Side-chain replacements in an antibody Fv against ARHGAP6

The target is human Rho GTPase-activating protein 6 (ARHGAP6): LSLNPIYRQVPRLVDSCCQHLEKHGLQTVGIFRVGSSKKRVRQLREEFDRGIDVSLEEEHSVHDVAALLKEFLRDMPDPLLTRELYTAFINTLLLEPEEQLGTLQLLIYLLPPCNCDTLHRLLQFLSIVARHADDNISKDGQEVTGNKMTSLNLATIFGPNLLHKQKSSDKEFSVQSSARAEESTAIIAVVQKMIENYEALF

The starting Fv, numbered sequentially along each chain: VH: EVQLVQSGAEVKKPGESLKISCKGSGYSFTNYWIGWVRQMPGKGLEWMGWIYPGDSYTRYSPSFQGQVTISADKSISTAYLQWSSLKASDTAMYYCARTPYDEYSSYWFDYWGQGTLVTVSS VL: QSVLTQPPSVSGAPGQRVTISCTGSSSNIGAGYDVHWYQQLPGTAPKLLIYGNSNRPSGVPDRFSGSKSGTSASLAITGLQSEDEADYYCQSYDSSLSAYVFGGGTKLTVL

A model of the two together, with the target as the first chain:
């Protein structure tokens, strides 16, 4: 069964990482916050970049795949949510709560089509991860350990990679350091809202 | 300058509760992990767990899960380690230490508090 | 016992070179997890010496160096000085324990 019968513009790396983590990582405590091998992640990235038909299998560590996904999103020349729409996304938080979701829908519509498709795939995946955060009882009656990665935790990790004005190497005035802390909080809140409302946004 | 300042030494009896503190300054408190490390008398270092104050995410070493509570109050840049009922075997030096964010989650402790000696005896 | 094995002690004369080993397994160093090193002077808190296998933080002299190969890591100290007398700990992650682990520690004596 294919993931989508309709054509979509999602990078193979993103779709492959999401599929692997959906299959193997949903019960992994602290996914995205546990150590990975930088060397193995770089090797996987090079294989994807060369267009090799990479098949992520059970022997690939969920933590390496998690790091690969984060690295890809961080390293995009323009962040997934785009520098152009940065202020618009952040300012959604200034709207009345009942208007915020509809405005996010409009902003997502304004993204380039491949960015929109990729965001769709990513938020689908992150919403699934968040739904497995809590401990649970399976249909078999067995206890299932949750991954402990809430929508807030995921937004804290992914937010800065998805929405930023510049990469972290820039020098800033001391006042801008304080403003960056406030911007980080706003970015996290926007991304958290997207994860929590995934189904309504698409 | 980055500093982690811990609360003073404690002398306690078995069964008593205790909450020790670690106050961070000179950096953005919510953007770094704070970990707790135990050193029993004459012994090595043991990782107990972490908290990320920015989103309150905690992670415990399996050896300490259920034995202590790690928490933080970001409004005063302070992390805590807490026991509900101390045992004599809890006698040790306890360090807090800061861990920077790393994309590959290769965590290390870049700045350490001075330690809090906890003595538990009858 | 620690899953990262260090010799209990090493010694060297001033000016000499010493190495301290940190031996792990396929569930930690051998799985590709980084190794970090700490120095603990007598009566003091630990101090970061090496991170990410071989990186020195600001303020650590270049006579301290780290390396990793296979399932083991090594801390090398050249130009040994009396103030290097301390306990040294390696640290990594172990996937089978789901824990960040320190080696058992090595006491360095300067003769």

None of these antibodies has been made or assayed, so all structures and binding effects are predictions.

The first design combines heavy-chain W50I+W108Y with light-chain S95D, at positions with no steady target contact. It ranks lower than the starting Fv, which remains the reference. Light-chain Asp95 gains a salt bridge to target Arg40, so the cost may lie in removing tryptophans that support the binding loops, though the three effects cannot be separated.

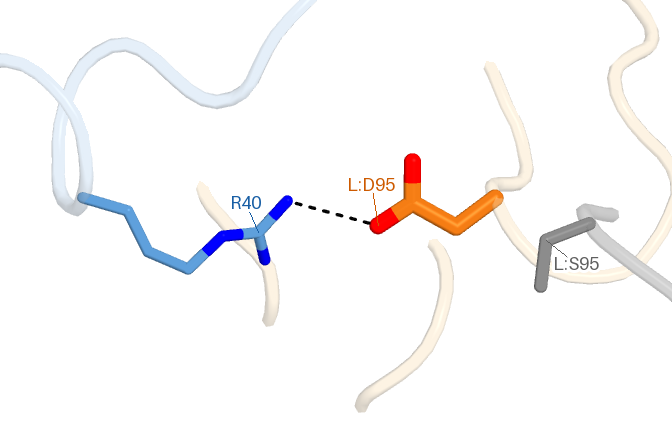
Light-chain S95D beside target Arg40, with the old side chain gray, the new one orange and the target blue. Each close-up shows one of several predicted models, with close polar atoms joined by dashes; the description keeps to bonds found in a majority of the models.

Next comes heavy-chain Y57Q+S105V. Tyr57, in CDR-H2, rests against target Arg33, Lys148, Met149 and Asn153. Ser105, in CDR-H3, lies along target Arg33 to Gly35 and shares a backbone hydrogen bond with Gly35. Predicted affinity decreases sharply, and the pair is dropped. The Fv can no longer be placed reliably on the target. Losing the aromatic ring or crowding the loop with a branched valine could each be responsible.

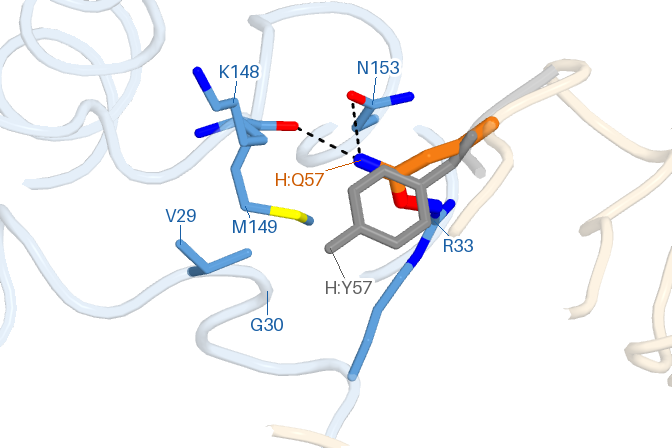
Heavy-chain Y57Q with target Arg33, Lys148, Met149 and Asn153.

Heavy-chain Y57S changes that same tyrosine alone. This design is expected to be a much weaker binder and is discarded. Serine only grazes target Arg33 and Asn153, the Fv shifts, and heavy-chain Asp55 loses its packing against target Thr156. The broad ring probably braces CDR-H2 across a surface that serine cannot span.

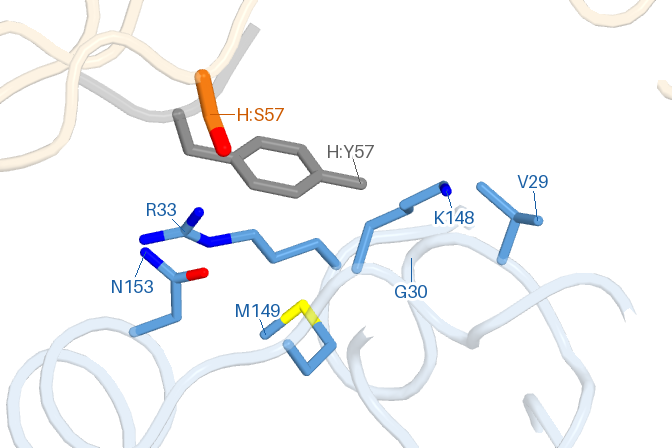
Heavy-chain Y57S with target Arg33, Lys148, Met149 and Asn153.

Heavy-chain W50I+Y57W pairs another replacement of this tyrosine with one at Trp50, which has no stable hold on the target. Predicted affinity increases, making this the reference. Trp57 lies against target Gly30, Arg33, Met149 and Asn153 and hydrogen-bonds to the Lys148 backbone. An indole offers a wide face and an NH donor, which plausibly suit this patch. Ile50 makes no lasting contact but may contribute indirectly.

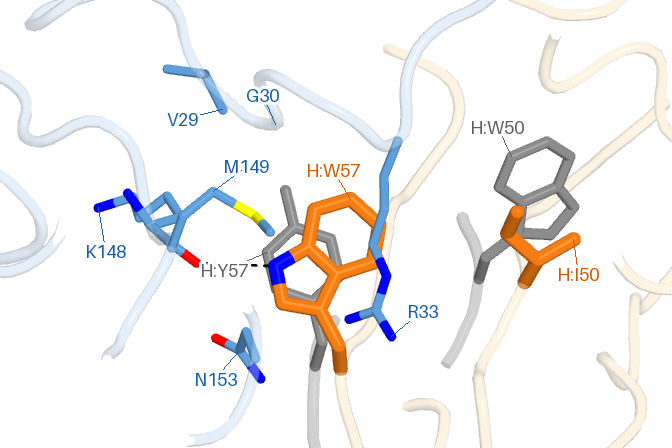
Heavy-chain W50I+Y57W with target Gly30, Arg33, Lys148, Met149 and Asn153.

In heavy-chain N31S+E103I, the outgoing Asn31 of CDR-H1 brushes target Arg180, Ala181 and Ser184, while Glu103 of CDR-H3 contacts target Lys70 and forms a salt bridge with Arg74. The design ranks slightly higher, and both replacements carry forward. Ser31 meets target Val175. Ile103 keeps a backbone hydrogen bond to target Lys70 and leans on Glu71 and Arg74. Packing against the carbon stretches of these charged side chains may compensate for the lost salt bridge.

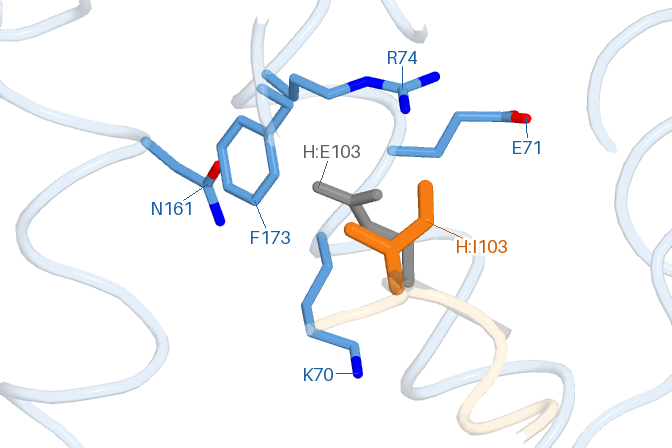
Heavy-chain E103I with target Lys70, Glu71 and Arg74.

Heavy-chain W57S+P100T+Y107W alters the tryptophan covering target Arg33 and Met149, a proline skimming target Ser174, and a tyrosine hydrogen-bonded to the Arg33 backbone. The combination is expected to hurt and is not kept. Thr100 gains hydrogen bonds to target Gln176 and Ser178, and Trp107 adds packing against target Arg33. However, Ser57 hardly reaches the target, the Fv shifts, and heavy-chain Tyr52 and Asp55 lose packing. The resemblance to Y57S makes Ser57 the likely cause.

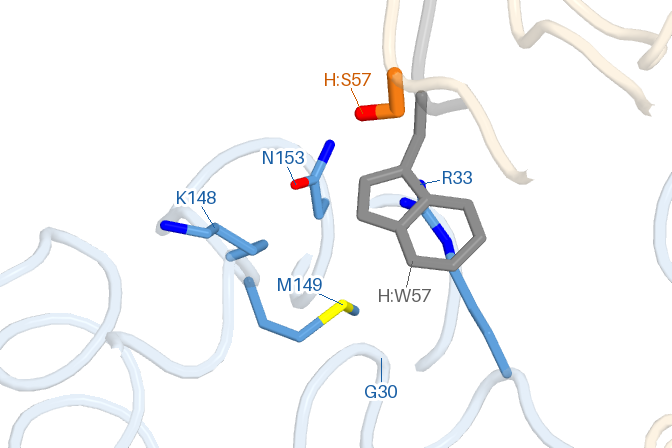
Heavy-chain W57S with target Gly30, Arg33, Met149 and Asn153.

Heavy-chain I103L moves the branch point of the side chain lying against target Glu71 and Arg74. Predicted affinity is essentially unchanged, so Ile103 stays. Leucine retains those contacts and the backbone hydrogen bond, and also touches target Ala67 and Lys70. This helical surface seems to accept either shape.

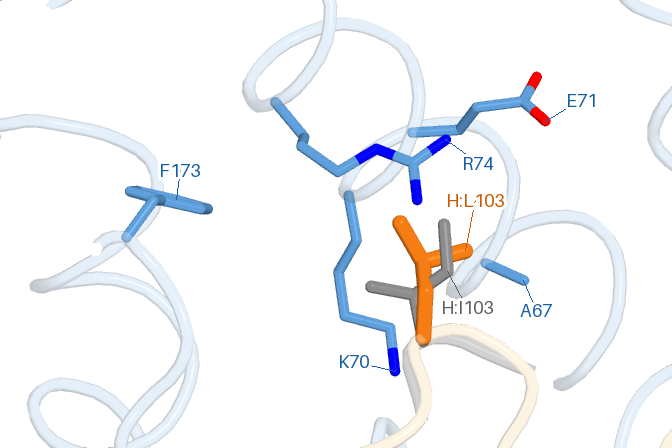
Heavy-chain I103L with target Ala67, Lys70, Glu71 and Arg74.

Heavy-chain S31T+W57Y replaces the serine on target Val175 and the tryptophan bonded to the target Lys148 backbone. It ranks about level with the reference, which is retained. Thr31 meets target Ala181, while Tyr57 loses the hydrogen bond but recovers its original packing. A large aromatic face therefore appears to matter more than that bond.

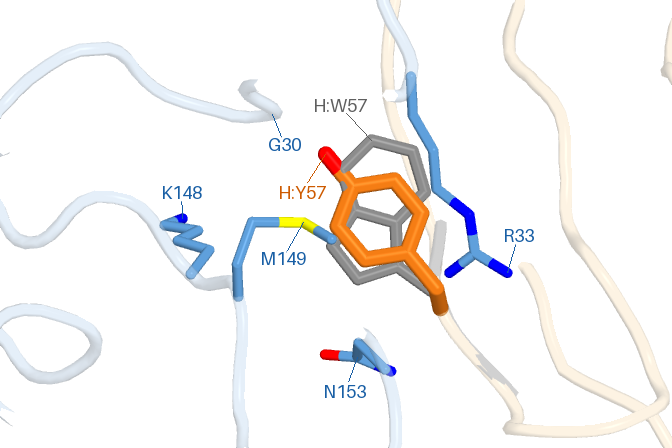
Heavy-chain W57Y with target Arg33, Lys148, Met149 and Asn153.

Another design joins heavy-chain S31N+S105E to light-chain S98Y. The two heavy-chain serines touch target Val175 and Val34 respectively, and the light-chain serine has no regular partner on the target. Together they are expected neither to help nor to hurt, and none is adopted. Heavy-chain Glu105 forms a salt bridge with target Lys70, and light-chain Tyr98 reaches target Val29 and Val34. Losses may offset these gains: heavy-chain Asn31 makes only glancing contact, and heavy-chain Tyr107 gives up its bond to target Arg33.

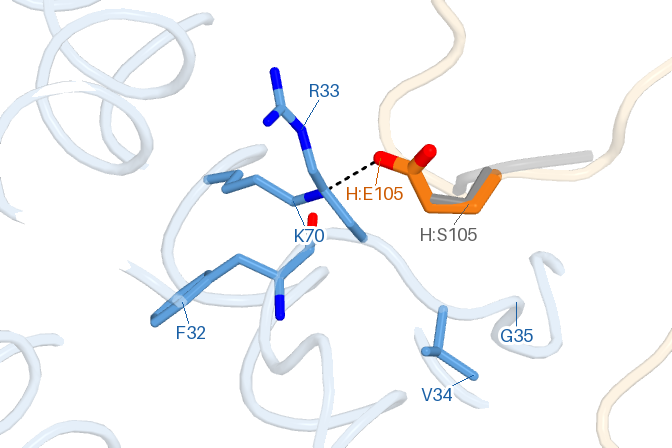
Heavy-chain S105E with target Arg33, Val34 and Lys70.

Heavy-chain S31T by itself adds a methyl group to the serine beside target Val175. Predicted affinity holds about steady, and the reference stands. Thr31 hydrogen-bonds to the target Ser178 backbone and contacts Ala179, Ala181 and Glu182, so the richer contacts do not explain the flat result. It does suggest that W57Y was also roughly neutral when paired with S31T.

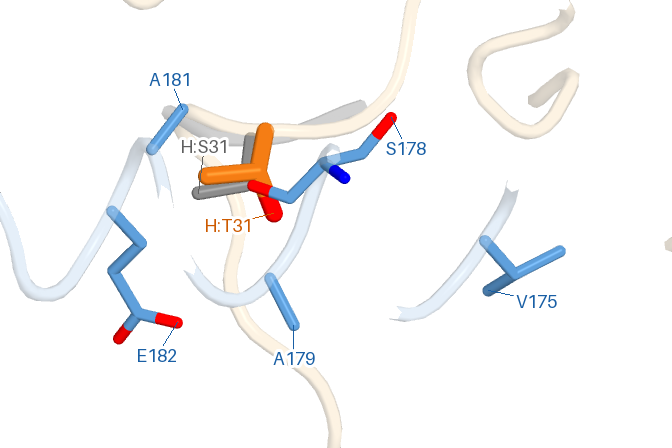
Heavy-chain S31T with target Val175, Ser178, Ala181 and Glu182.

Heavy-chain S31D+P100S+S105E changes the serines on target Val175 and Val34, along with the proline near target Ser174. The result is expected to be a slightly stronger binder and becomes the reference. Glu105 lies along target Phe32, Arg33 and Val34 and pairs its charge with Lys70, whereas Asp31 and Ser100 make little or no contact. Glu105 is the tempting explanation, but it also appeared in a neutral design, so its share is uncertain.

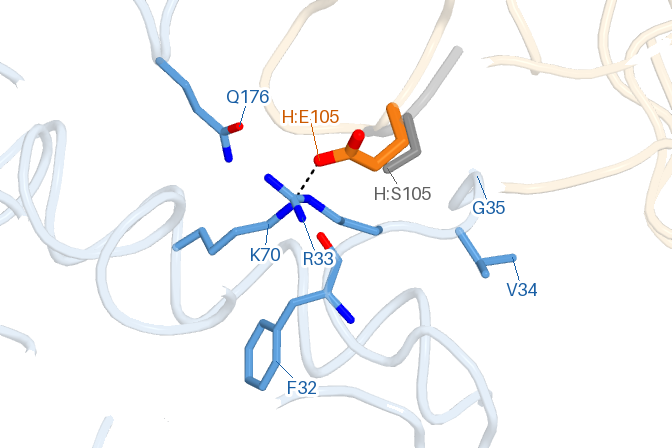
Heavy-chain S105E with target Phe32, Arg33, Val34 and Lys70.

Heavy-chain Y104K replaces a CDR-H3 tyrosine whose backbone hydrogen-bonds to target Ser36. Its side chain sits among target Lys38, Val41 and Glu71 and hydrogen-bonds to that glutamate. The design ranks far lower and is set aside. No dependable binding geometry emerges. Lysine could in principle pair with target Glu71, but it probably cannot fill the ring's space and may be repelled by target Lys38 and Arg74.

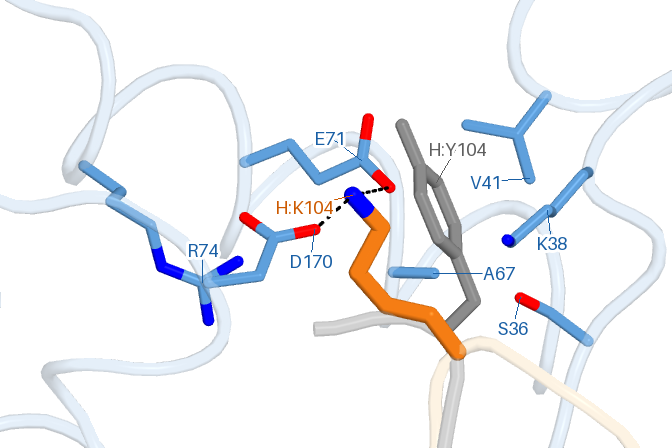
Heavy-chain Y104K with target Ser36, Lys38, Val41 and Glu71.

Heavy-chain Y52E comes with light-chain G30D. The tyrosine rests on target Thr156, while the glycine has no consistent contact. Predicted affinity decreases, leaving the reference in place. Heavy-chain Glu52 only skims target Arg33 and Thr156, light-chain Asp30 scarcely reaches target Lys39, and heavy-chain Asp55 and Trp57 both lose contacts. Removing the ring may loosen CDR-H2. Heavy-chain Asp31 also ends up near target Glu182, a possible source of repulsion.

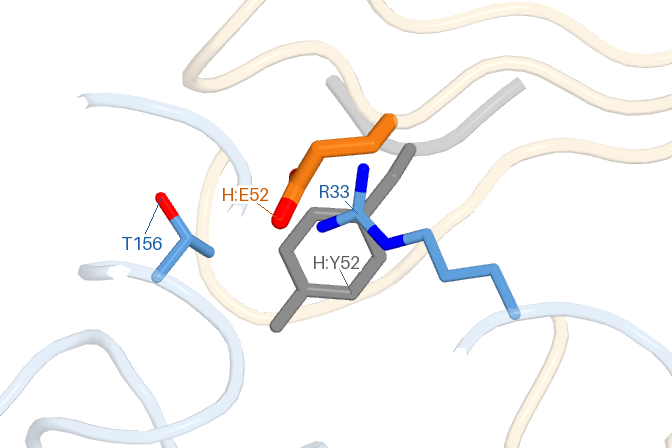
Heavy-chain Y52E with target Arg33 and Thr156.

Heavy-chain W57Y+I103E is combined with light-chain S95D. Here the tryptophan covers the patch around target Arg33, the isoleucine lies on target Lys70, Glu71 and Arg74, and the serine has no steady contact. This set is expected to hurt and is not adopted. Heavy-chain Glu103 and light-chain Asp95 form salt bridges with target Arg74 and Arg40 respectively, but heavy-chain position 103 loses packing and Tyr57 lacks the bond to target Lys148. The new charge pairs may not repay the cost of shedding water.

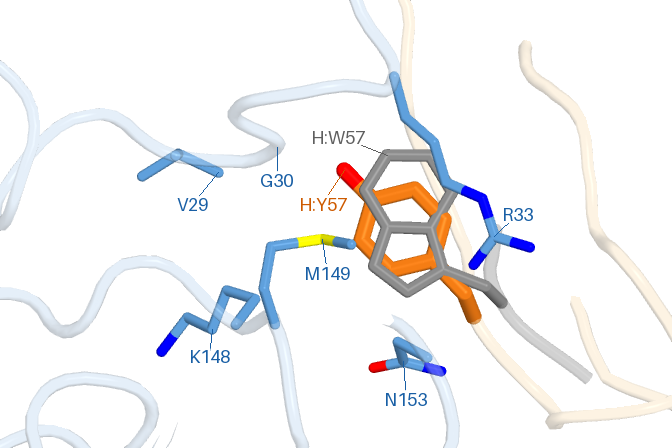
Heavy-chain W57Y with target Gly30, Arg33, Met149 and Asn153.

The best design overall carries heavy-chain N31D+W50I+Y57W+P100S+E103I+S105E. It ranks far higher than the starting Fv and has a confidently modelled interface: VH: EVQLVQSGAEVKKPGESLKISCKGSGYSFTDYWIGWVRQMPGKGLEWMGIIYPGDSWTRYSPSFQGQVTISADKSISTAYLQWSSLKASDTAMYYCARTSYDIYESYWFDYWGQGTLVTVSS VL: QSVLTQPPSVSGAPGQRVTISCTGSSSNIGAGYDVHWYQQLPGTAPKLLIYGNSNRPSGVPDRFSGSKSGTSASLAITGLQSEDEADYYCQSYDSSLSAYVFGGGTKLTVL

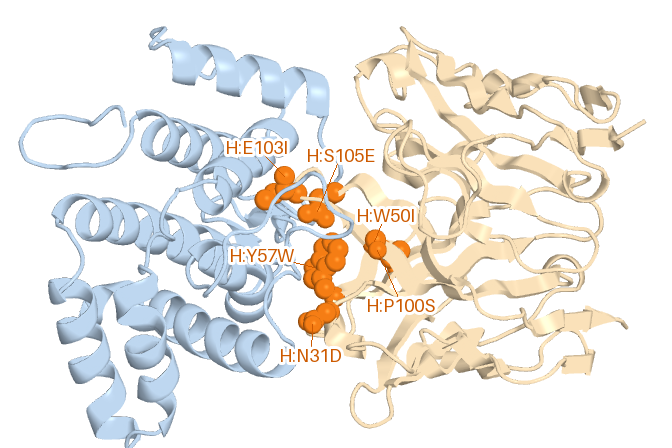
The final complex, with the target pale blue, the Fv pale orange and side chains that differ from the start as orange spheres.

The predictions favor an interface carried by two heavy-chain loops, with light-chain Tyr33 and Tyr93 assisting around target Gly35. In CDR-H2 they favor tryptophan or tyrosine at position 57 and probably tyrosine at 52. These flank heavy-chain Asp55, which was never varied and forms a salt bridge with target Arg33. In CDR-H3 they favor keeping Tyr104 and, more tentatively, isoleucine or leucine at 103 against the target helix and glutamate at 105 facing target Lys70. Heavy-chain position 31 seems to tolerate several small polar residues.

The predictions argue against a small side chain at heavy-chain 57, lysine at heavy-chain 104, and adding acidic residues merely because the target has a basic one nearby. Both designs with light-chain Asp95 form the extra salt bridge and still rank lower, although neither isolates that replacement.